Biochemist: The target is a DUF2007 domain-containing protein from Bacteroidota.

Target sequence: METRDKTIVLHVYSEMSEAKMIQDRLAENGIVSFLNDENVLGLDPVGGVELRLFEKDMEAAEKIIREGTKG

Starting minibinder sequence: HRLRDRVVVMSADFYRNPKTGRPQLNAAFRLRGDEDANIYIAIIADPVTGEPVLVIAEADSDEDREAAFEIALEILRRRLAQ

Co-folded model of the target and the binder:
């Protein structure tokens, strides 16, 4: 089954390792996410790693990240 | 021209969901020469058969989506064969 969904940037992390940790936590809960490294693209040298996910998962993802970070 | 030649892999993350056992590939692509065109595809597969059971994608056109899907599926199948 295929769907057309819109992705949004949930958060921008300064380090790839931090972004991957969050992505792993989301994956444990069944939430699909994507990492887009602005520095690899050469578009923004002060940019970071964008964590993108499908819009439908935004609320659930925020809850998971909040619980994990306790912040 | 094949759109496949225009597609650059930005990321491709494979894992198995520990709760369901389902293998999954999350892949992001860009189109060569198109600064603002990104494609995002997630493929979730059956852990026994390896066939896709869910595909979620964002792309500007059906052609872009199909080209990226072919590459993503190839990556997923290679990981499943390991």
């Amino acid at each position: 089954m295929e769907t057309r969904d819109k992705t949004i940037v949930l958060h921008v992390y300064s380090e790839m390792s931090e972004a991957k940790m969050i992505q792993d936590r989301l994956a444990e809960n069944g939430i699909v996410s994507f990492l887009n490294d602005e520095n690899v693209l050469g578009l923004d040298p002060v940019g970071g790693v964008e964590l993108r996910l499908f819009e439908k998962d935004m609320e659930a993802a925020e809850k998971i990240i909040r619980e994990g970070t306790k912040g | 021209h094949r759109l496949r030649d225009r597609v650059v892999v930005m990321s491709a993350d494979f894992y198995r969901n520990p709760k369901t056992g389902r293998p999954q590939l999350n892949a992001a692509f860009r189109l060569r020469g198109d600064e603002d065109a990104n494609i995002y595809i997630a493929i979730i597969a059956d852990p026994v058969t390896g066939e896709p059971v869910l595909v979620i994608a964002e792309a500007d056109s059906d052609e872009d989506r199909e080209a990226a899907f072919e590459i993503a599926l190839e990556i997923l199948r290679r990981r499943l064969a390991q």

The structures and outcomes we discuss are a model's predictions, plausible but not confirmed by measurement.

The first step is Q24E, in the binder's second strand. What does it do?

Structural biologist: It is predicted to be harmful. A neutral amide becomes a negative carboxylate of similar size, but neither version has a reliable placement on the target, so no contact explains the result. The starting design remains our baseline.

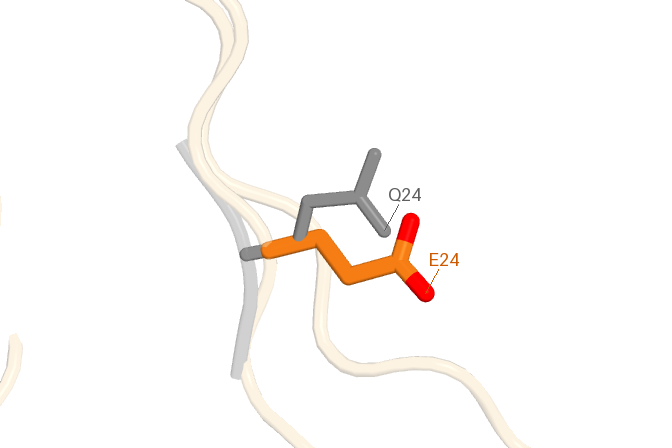
Binder mutation Q24E, with the old binder overlaid on the new pose, the old side chain gray and the new one orange; target residues, blue in close-ups, are too distant to appear. Only one of the repeated predictions is pictured each time, with dashes for its possible hydrogen bonds; a bond that most other predictions lack is treated as absent in the text.

Biochemist: What about R30L, further along that strand?

Structural biologist: This is also predicted to be harmful. Leucine replaces a long, positive side chain with a shorter, greasy one. The binder's position is uncertain before and after, so the cause is unclear, and R30 stays.

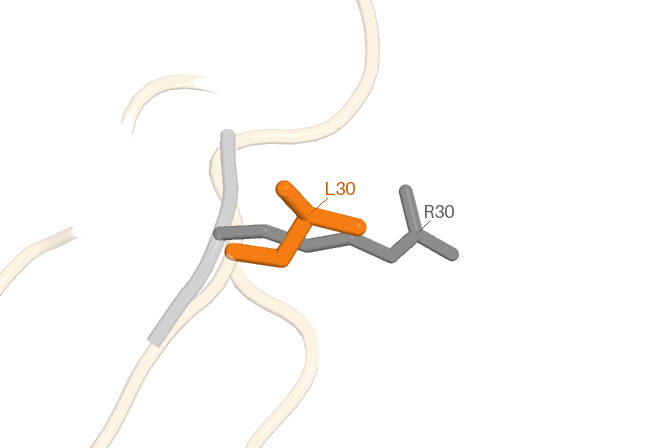
R30L, with the old binder overlaid on the new pose and no target residue near enough to draw.

Biochemist: And S11N, in the binder's first strand?

Structural biologist: The prediction is a harmless change, with no real gain. Asparagine is larger than serine but still polar and able to hydrogen bond. Neither design docks convincingly, and the baseline keeps serine.

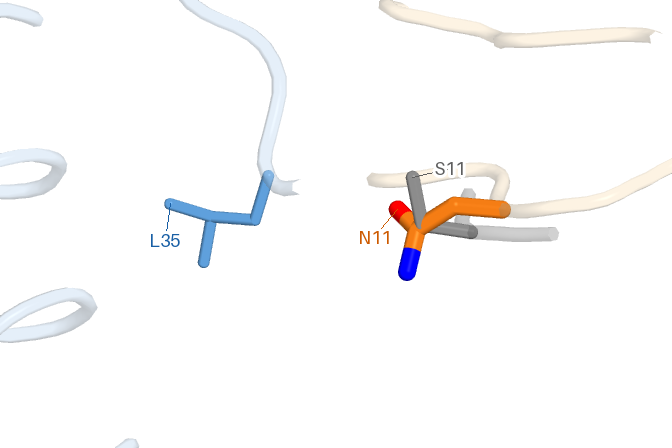
S11N, shown with target L35.

Biochemist: How does V53L fare in the binder's fourth strand?

Structural biologist: It is predicted to be harmless, leaving things about level. The side chain stays hydrophobic and grows by one carbon, while the binding mode remains unresolved. The mutation is not carried forward.

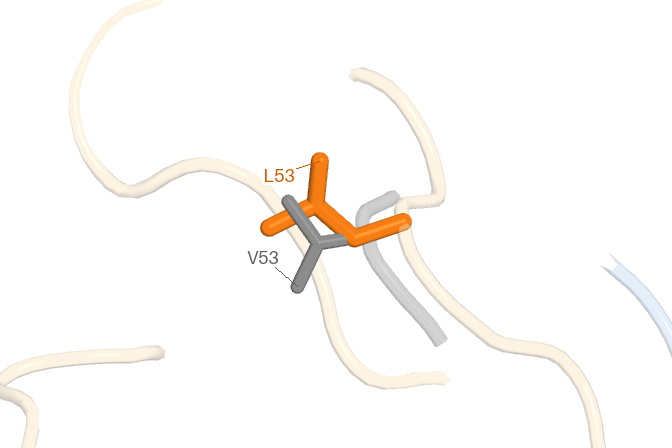
V53L, with no target residue within drawing range.

Biochemist: On the same strand, what happens with E58Q?

Structural biologist: That one comes out as harmful in the prediction. Glutamine keeps roughly the shape of glutamate without its charge. With no trustworthy pose for either, I can't tie the loss to a target partner. Binder E58 stays.

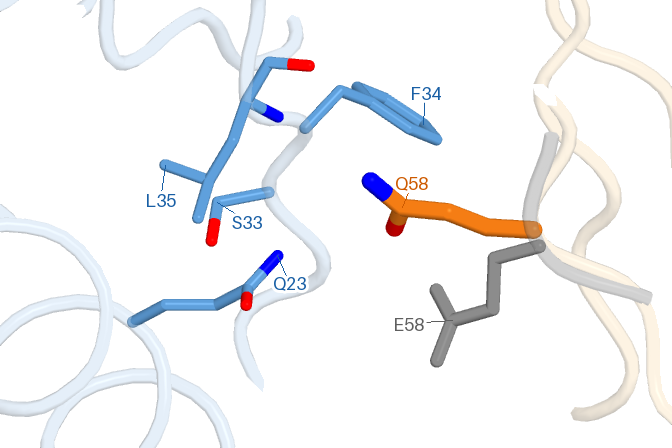
E58Q, with the old binder overlaid on the new pose, alongside target Q23, S33, F34 and L35.

Biochemist: Back in the binder's first strand, what does D13H do?

Structural biologist: It is predicted to be helpful. The binder now takes up a defined position, with its H13 resting against target Q23 and hydrogen bonding to target D24, both in a helix. An aspartate here would plausibly be repelled by D24, whereas histidine removes the negative charge and offers a hydrogen bond donor and a flat ring for packing. This design becomes the baseline.

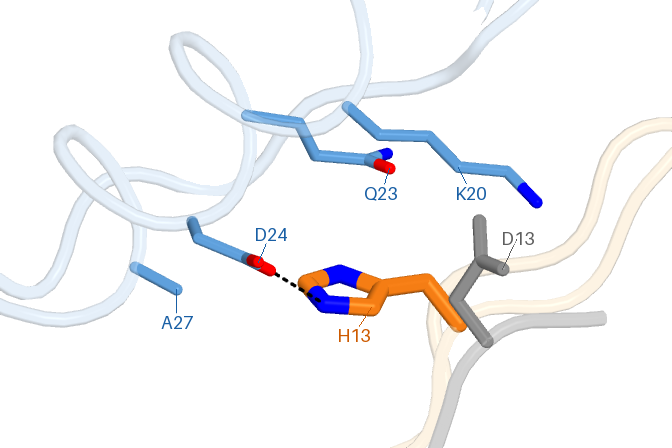
D13H, with target K20, Q23, D24 and A27.

Biochemist: Next is A59Y, in the loop after the binder's fourth strand. How does it compare?

Structural biologist: The model predicts it to be very helpful. Alanine has no consistent contact with the target, while tyrosine lies against target R4 and makes a backbone hydrogen bond to it. An aromatic ring suits arginine's long chain and flat, charged tip. Since the backbone bond doesn't require tyrosine as such, I infer that the added packing holds the loop where that bond can form. Y59 joins H13 in the baseline.

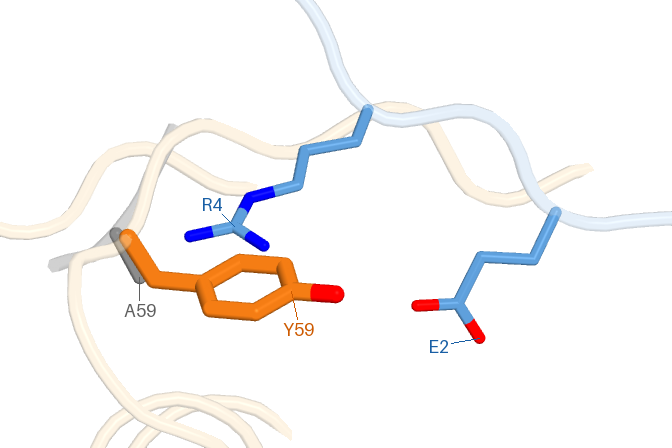
A59Y, with target E2 and R4.

Biochemist: What about A57K, nearby in the fourth strand?

Structural biologist: It is predicted to be very harmful. Binder A57 pairs backbone to backbone with target T3 and D5, as neighbouring strands do in a sheet. Lysine keeps that pairing and adds packing and a salt bridge with target E2, and binder Y59 gains a hydrogen bond to target R4. However, binder R65 loses its own salt bridge to E2. Lysine may merely take over an existing partner while crowding the paired strands. Alanine stays.

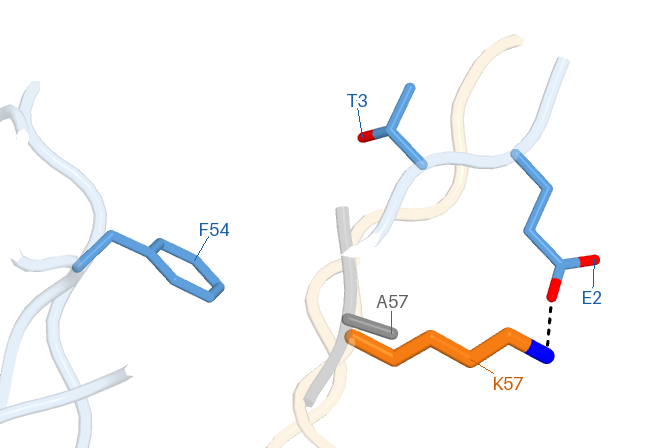
A57K, with target E2, T3 and F54.

Biochemist: How does the binder respond to P18V, in the loop after its first strand?

Structural biologist: The predicted effect is strongly harmful. Proline only grazes target E28, yet with valine the binder has no dependable pose. So light a contact hardly explains the loss. Proline restricts the backbone and may keep this loop in a useful shape. The baseline retains it.

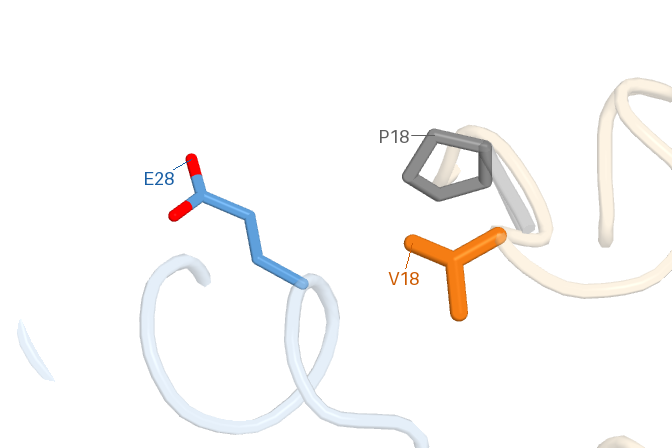
P18V, with the variant overlaid on the earlier design's pose, beside target E28.

Biochemist: And V55E, in the fourth strand?

Structural biologist: That step is predicted to be harmful. Binder V55 pairs its backbone with target M1 and T3 and sits against target E2, whereas glutamate holds no lasting contact. Binder V53 also loses its backbone bond to target M1, L54 its packing on M1, and R65 its salt bridge to E2. A negative charge beside E2 probably pushes the end of the target strand away, so valine is kept.

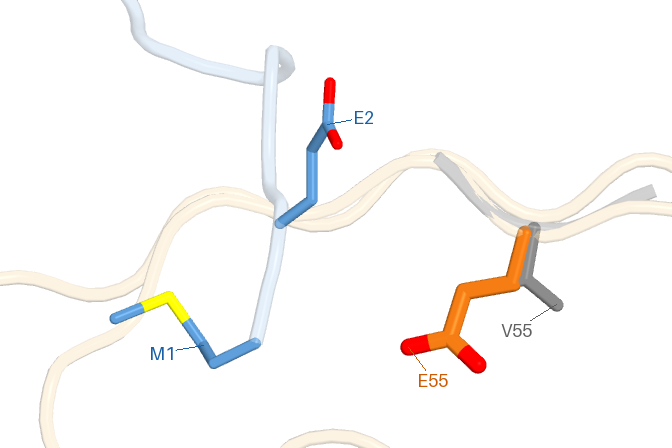
V55E, with target M1 and E2.

Biochemist: What does E58V do on that strand?

Structural biologist: It is predicted to be very harmful. Binder E58 lies along target K6 and T7 and hydrogen bonds to T7, including its backbone. Valine, short and nonpolar, only brushes target D5, K6, T7 and F54. The strand pairing frays too: binder V53 loses its bond to target M1, and binder V55 its bond to target T3 and its packing on E2.

New contacts appear, with binder R30 and D62 forming salt bridges to target E38 and R4 respectively, and binder A42 meeting target F34, but they don't compensate. Glutamate seems to help anchor the paired strands, and it stays.

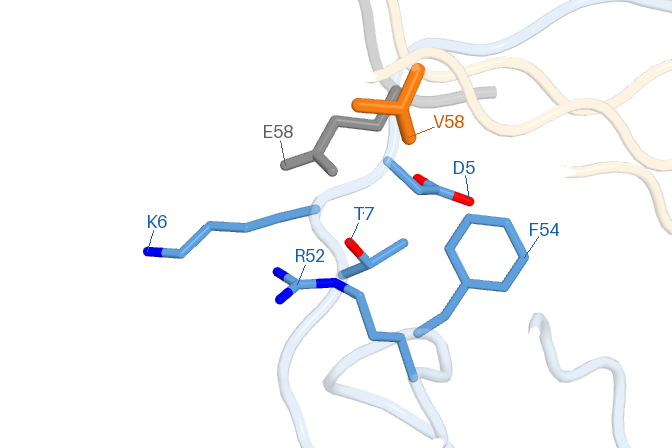
E58V, with target D5, K6, T7, R52 and F54.

Biochemist: Suppose H13D restores the binder's original residue in the first strand?

Structural biologist: The reversal is predicted to be strongly harmful. Aspartate loses the hydrogen bond to target D24 and scarcely reaches target Q23. Nearby, binder S11 loses its hydrogen bond to the backbone of target L35. This fits the idea that an acid is unwelcome near D24, and histidine remains.

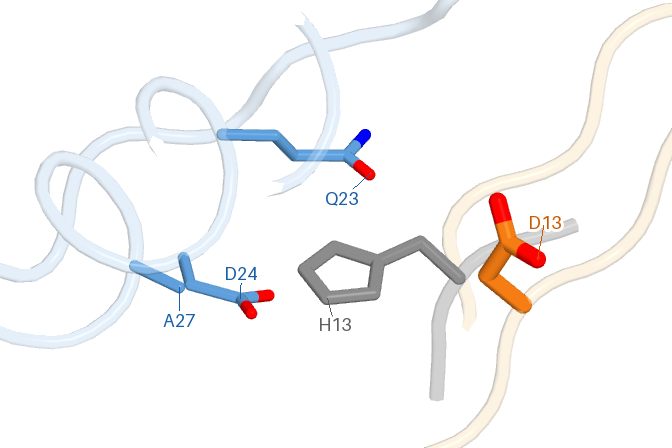
H13D, with target Q23, D24 and A27.

Biochemist: What about S11E, two residues earlier?

Structural biologist: Very harmful, according to the prediction. Binder S11 nestles against target L35 and hydrogen bonds to its backbone, but with glutamate the complex can't be placed reliably. A small hydroxyl can approach a backbone closely and either donate or accept a hydrogen bond, while a carboxylate only accepts and is costly to bury. The neutral result for asparagine comes from a baseline without a settled pose, so it says little about the room here. Serine is retained.

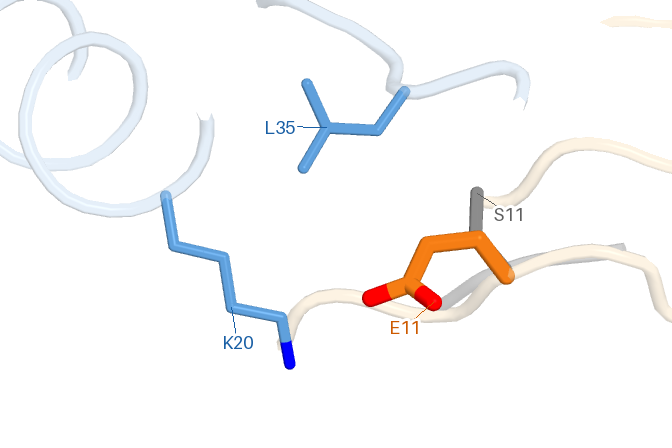
S11E, with target K20 and L35.

Biochemist: Returning to the fourth strand, how does A57V do?

Structural biologist: It is predicted to be harmful, though less so than lysine. Valine preserves the backbone bonds to target T3 and D5 and adds packing against target E2, so the contacts alone don't explain the decline. Its branched side chain may fit less comfortably than alanine's methyl group. The baseline is unchanged.

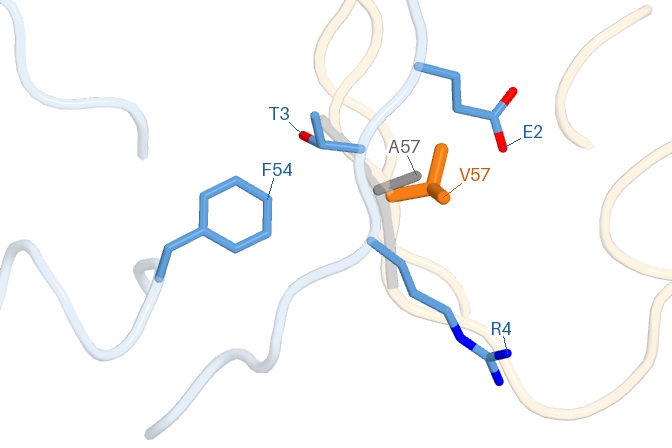
A57V, with target E2, T3, R4 and F54.

Biochemist: And I56K, next door?

Structural biologist: This mutation is predicted to be harmless, with no clear benefit. Binder I56 rests on target D5 and F54. Lysine keeps the F54 contact but brings its positive charge near the target's own K56, and it forms no salt bridge. Binder N26 also loses its packing on target V32, and binder Y40 its hydrogen bond to target R52. It isn't evident why those losses cost so little. The mutation is not adopted.

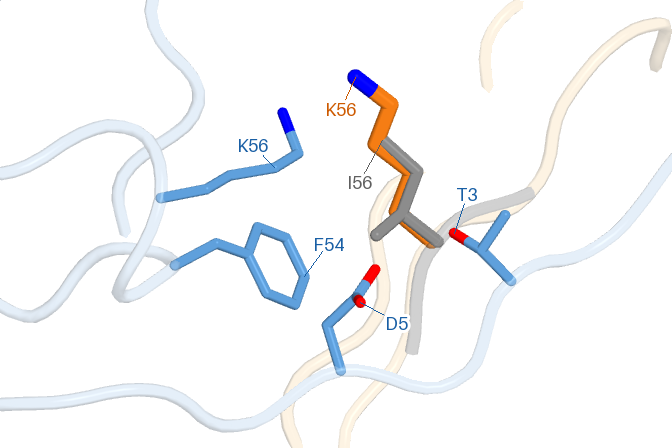
Binder I56K, with target T3, D5, F54 and K56.

Biochemist: What does N38Q do in the binder's third strand?

Structural biologist: It makes little predicted difference, so it counts as harmless. Asparagine and glutamine both just skim target N36, and lengthening the amide side chain finds no new partner. The baseline keeps asparagine.

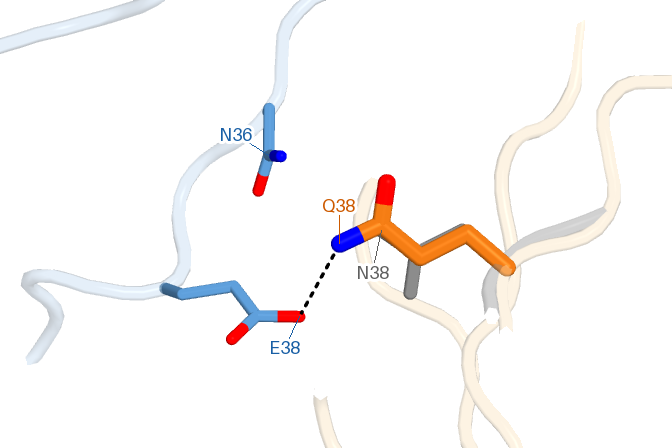
Binder N38Q, with target N36 and E38.

Biochemist: How about A57Q, in the fourth strand?

Structural biologist: Glutamine there is predicted to be very harmful. In place of alanine's backbone pairing with target T3 and D5, there is no longer a credible docked arrangement. Charged, hydrophobic and neutral polar replacements all do worse, the longer ones most of all, which suggests that small size is what matters. Binder A57 stays.

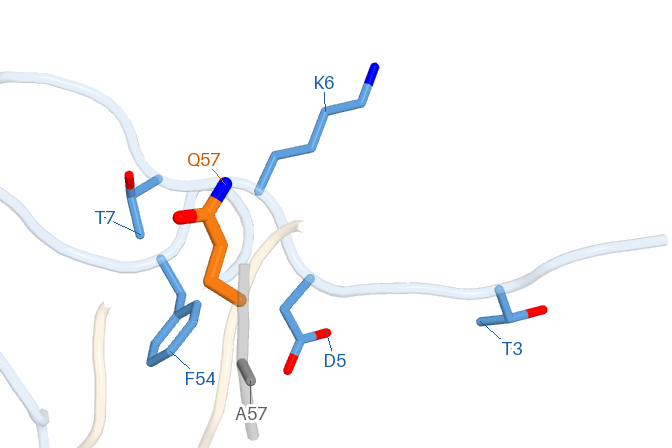
A57Q, with target T3, D5, K6, T7 and F54.

Biochemist: And I56R, just before it?

Structural biologist: That is predicted to be helpful. Arginine keeps isoleucine's packing on target F54 and makes salt bridges with target D5 and D57. Lysine carries the same charge without a gain, so charge alone seems insufficient. Arginine's longer reach and broad guanidinium group probably let it engage the acids while staying against the aromatic ring. R56 enters the baseline.

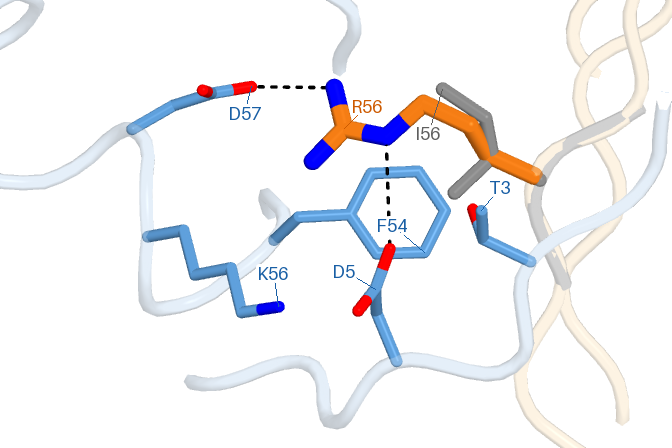
Binder I56R, with target T3, D5, F54, K56 and D57.

Biochemist: On this baseline, what does H13D do?

Structural biologist: Once again it is predicted to be very harmful. Aspartate now packs against target Q23 and forms a salt bridge with target K20, but lacks histidine's hydrogen bond to target D24. Binder M10 gains packing on target L41, binder N26 trades packing on target V32 for a hydrogen bond to the backbone of target S33, and binder S11 loses its packing on target L35. The new salt bridge apparently can't make up for a poorer match with D24 and the shifts around it. Histidine stays.

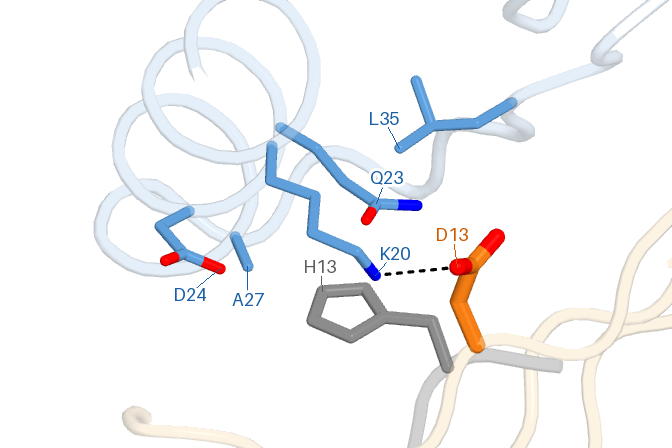
H13D, with target K20, Q23, D24, A27 and L35.

Biochemist: Which design is best overall?

Structural biologist: The one carrying D13H, A59Y and I56R. It is predicted to be far better than the start, with a confidently modelled interface.

Final sequence: HRLRDRVVVMSAHFYRNPKTGRPQLNAAFRLRGDEDANIYIAIIADPVTGEPVLVRAEYDSDEDREAAFEIALEILRRRLAQ

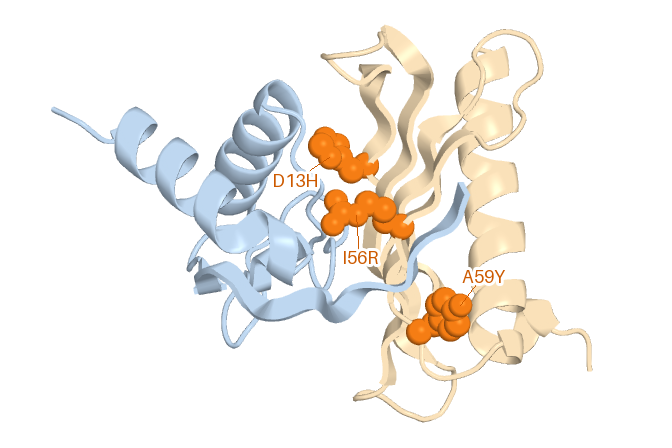
The whole final complex, with the target pale blue, the binder pale orange and the side chains that differ from the start as orange spheres.

Biochemist: So what does this target want from a binder?

Structural biologist: The predictions favor a strand that pairs with the target's first residues, through backbone bonds from binder V53, V55 and A57 to target M1, T3 and D5. Along it, they favor nonpolar valine at 55 beside target E2, arginine at 56 for target D5, D57 and F54, small alanine at 57, and glutamate at 58 to hydrogen bond with target T7. Tyrosine at 59 extends the contact onto target R4.

Elsewhere in the binder, they favor histidine at 13 against target Q23 and D24, serine at 11 for the backbone of target L35, and proline in the loop at 18. Binder N26, A28, Y40 and A42 cover the hydrophobic patch of target V32 and F34, though no step tests them.

The predictions argue against acids at binder positions 11, 13 and 55, larger side chains at 57, and valine at 18 or 58. They also give no reason to chase a new salt bridge when it comes at the cost of the strand pairing or of established contacts.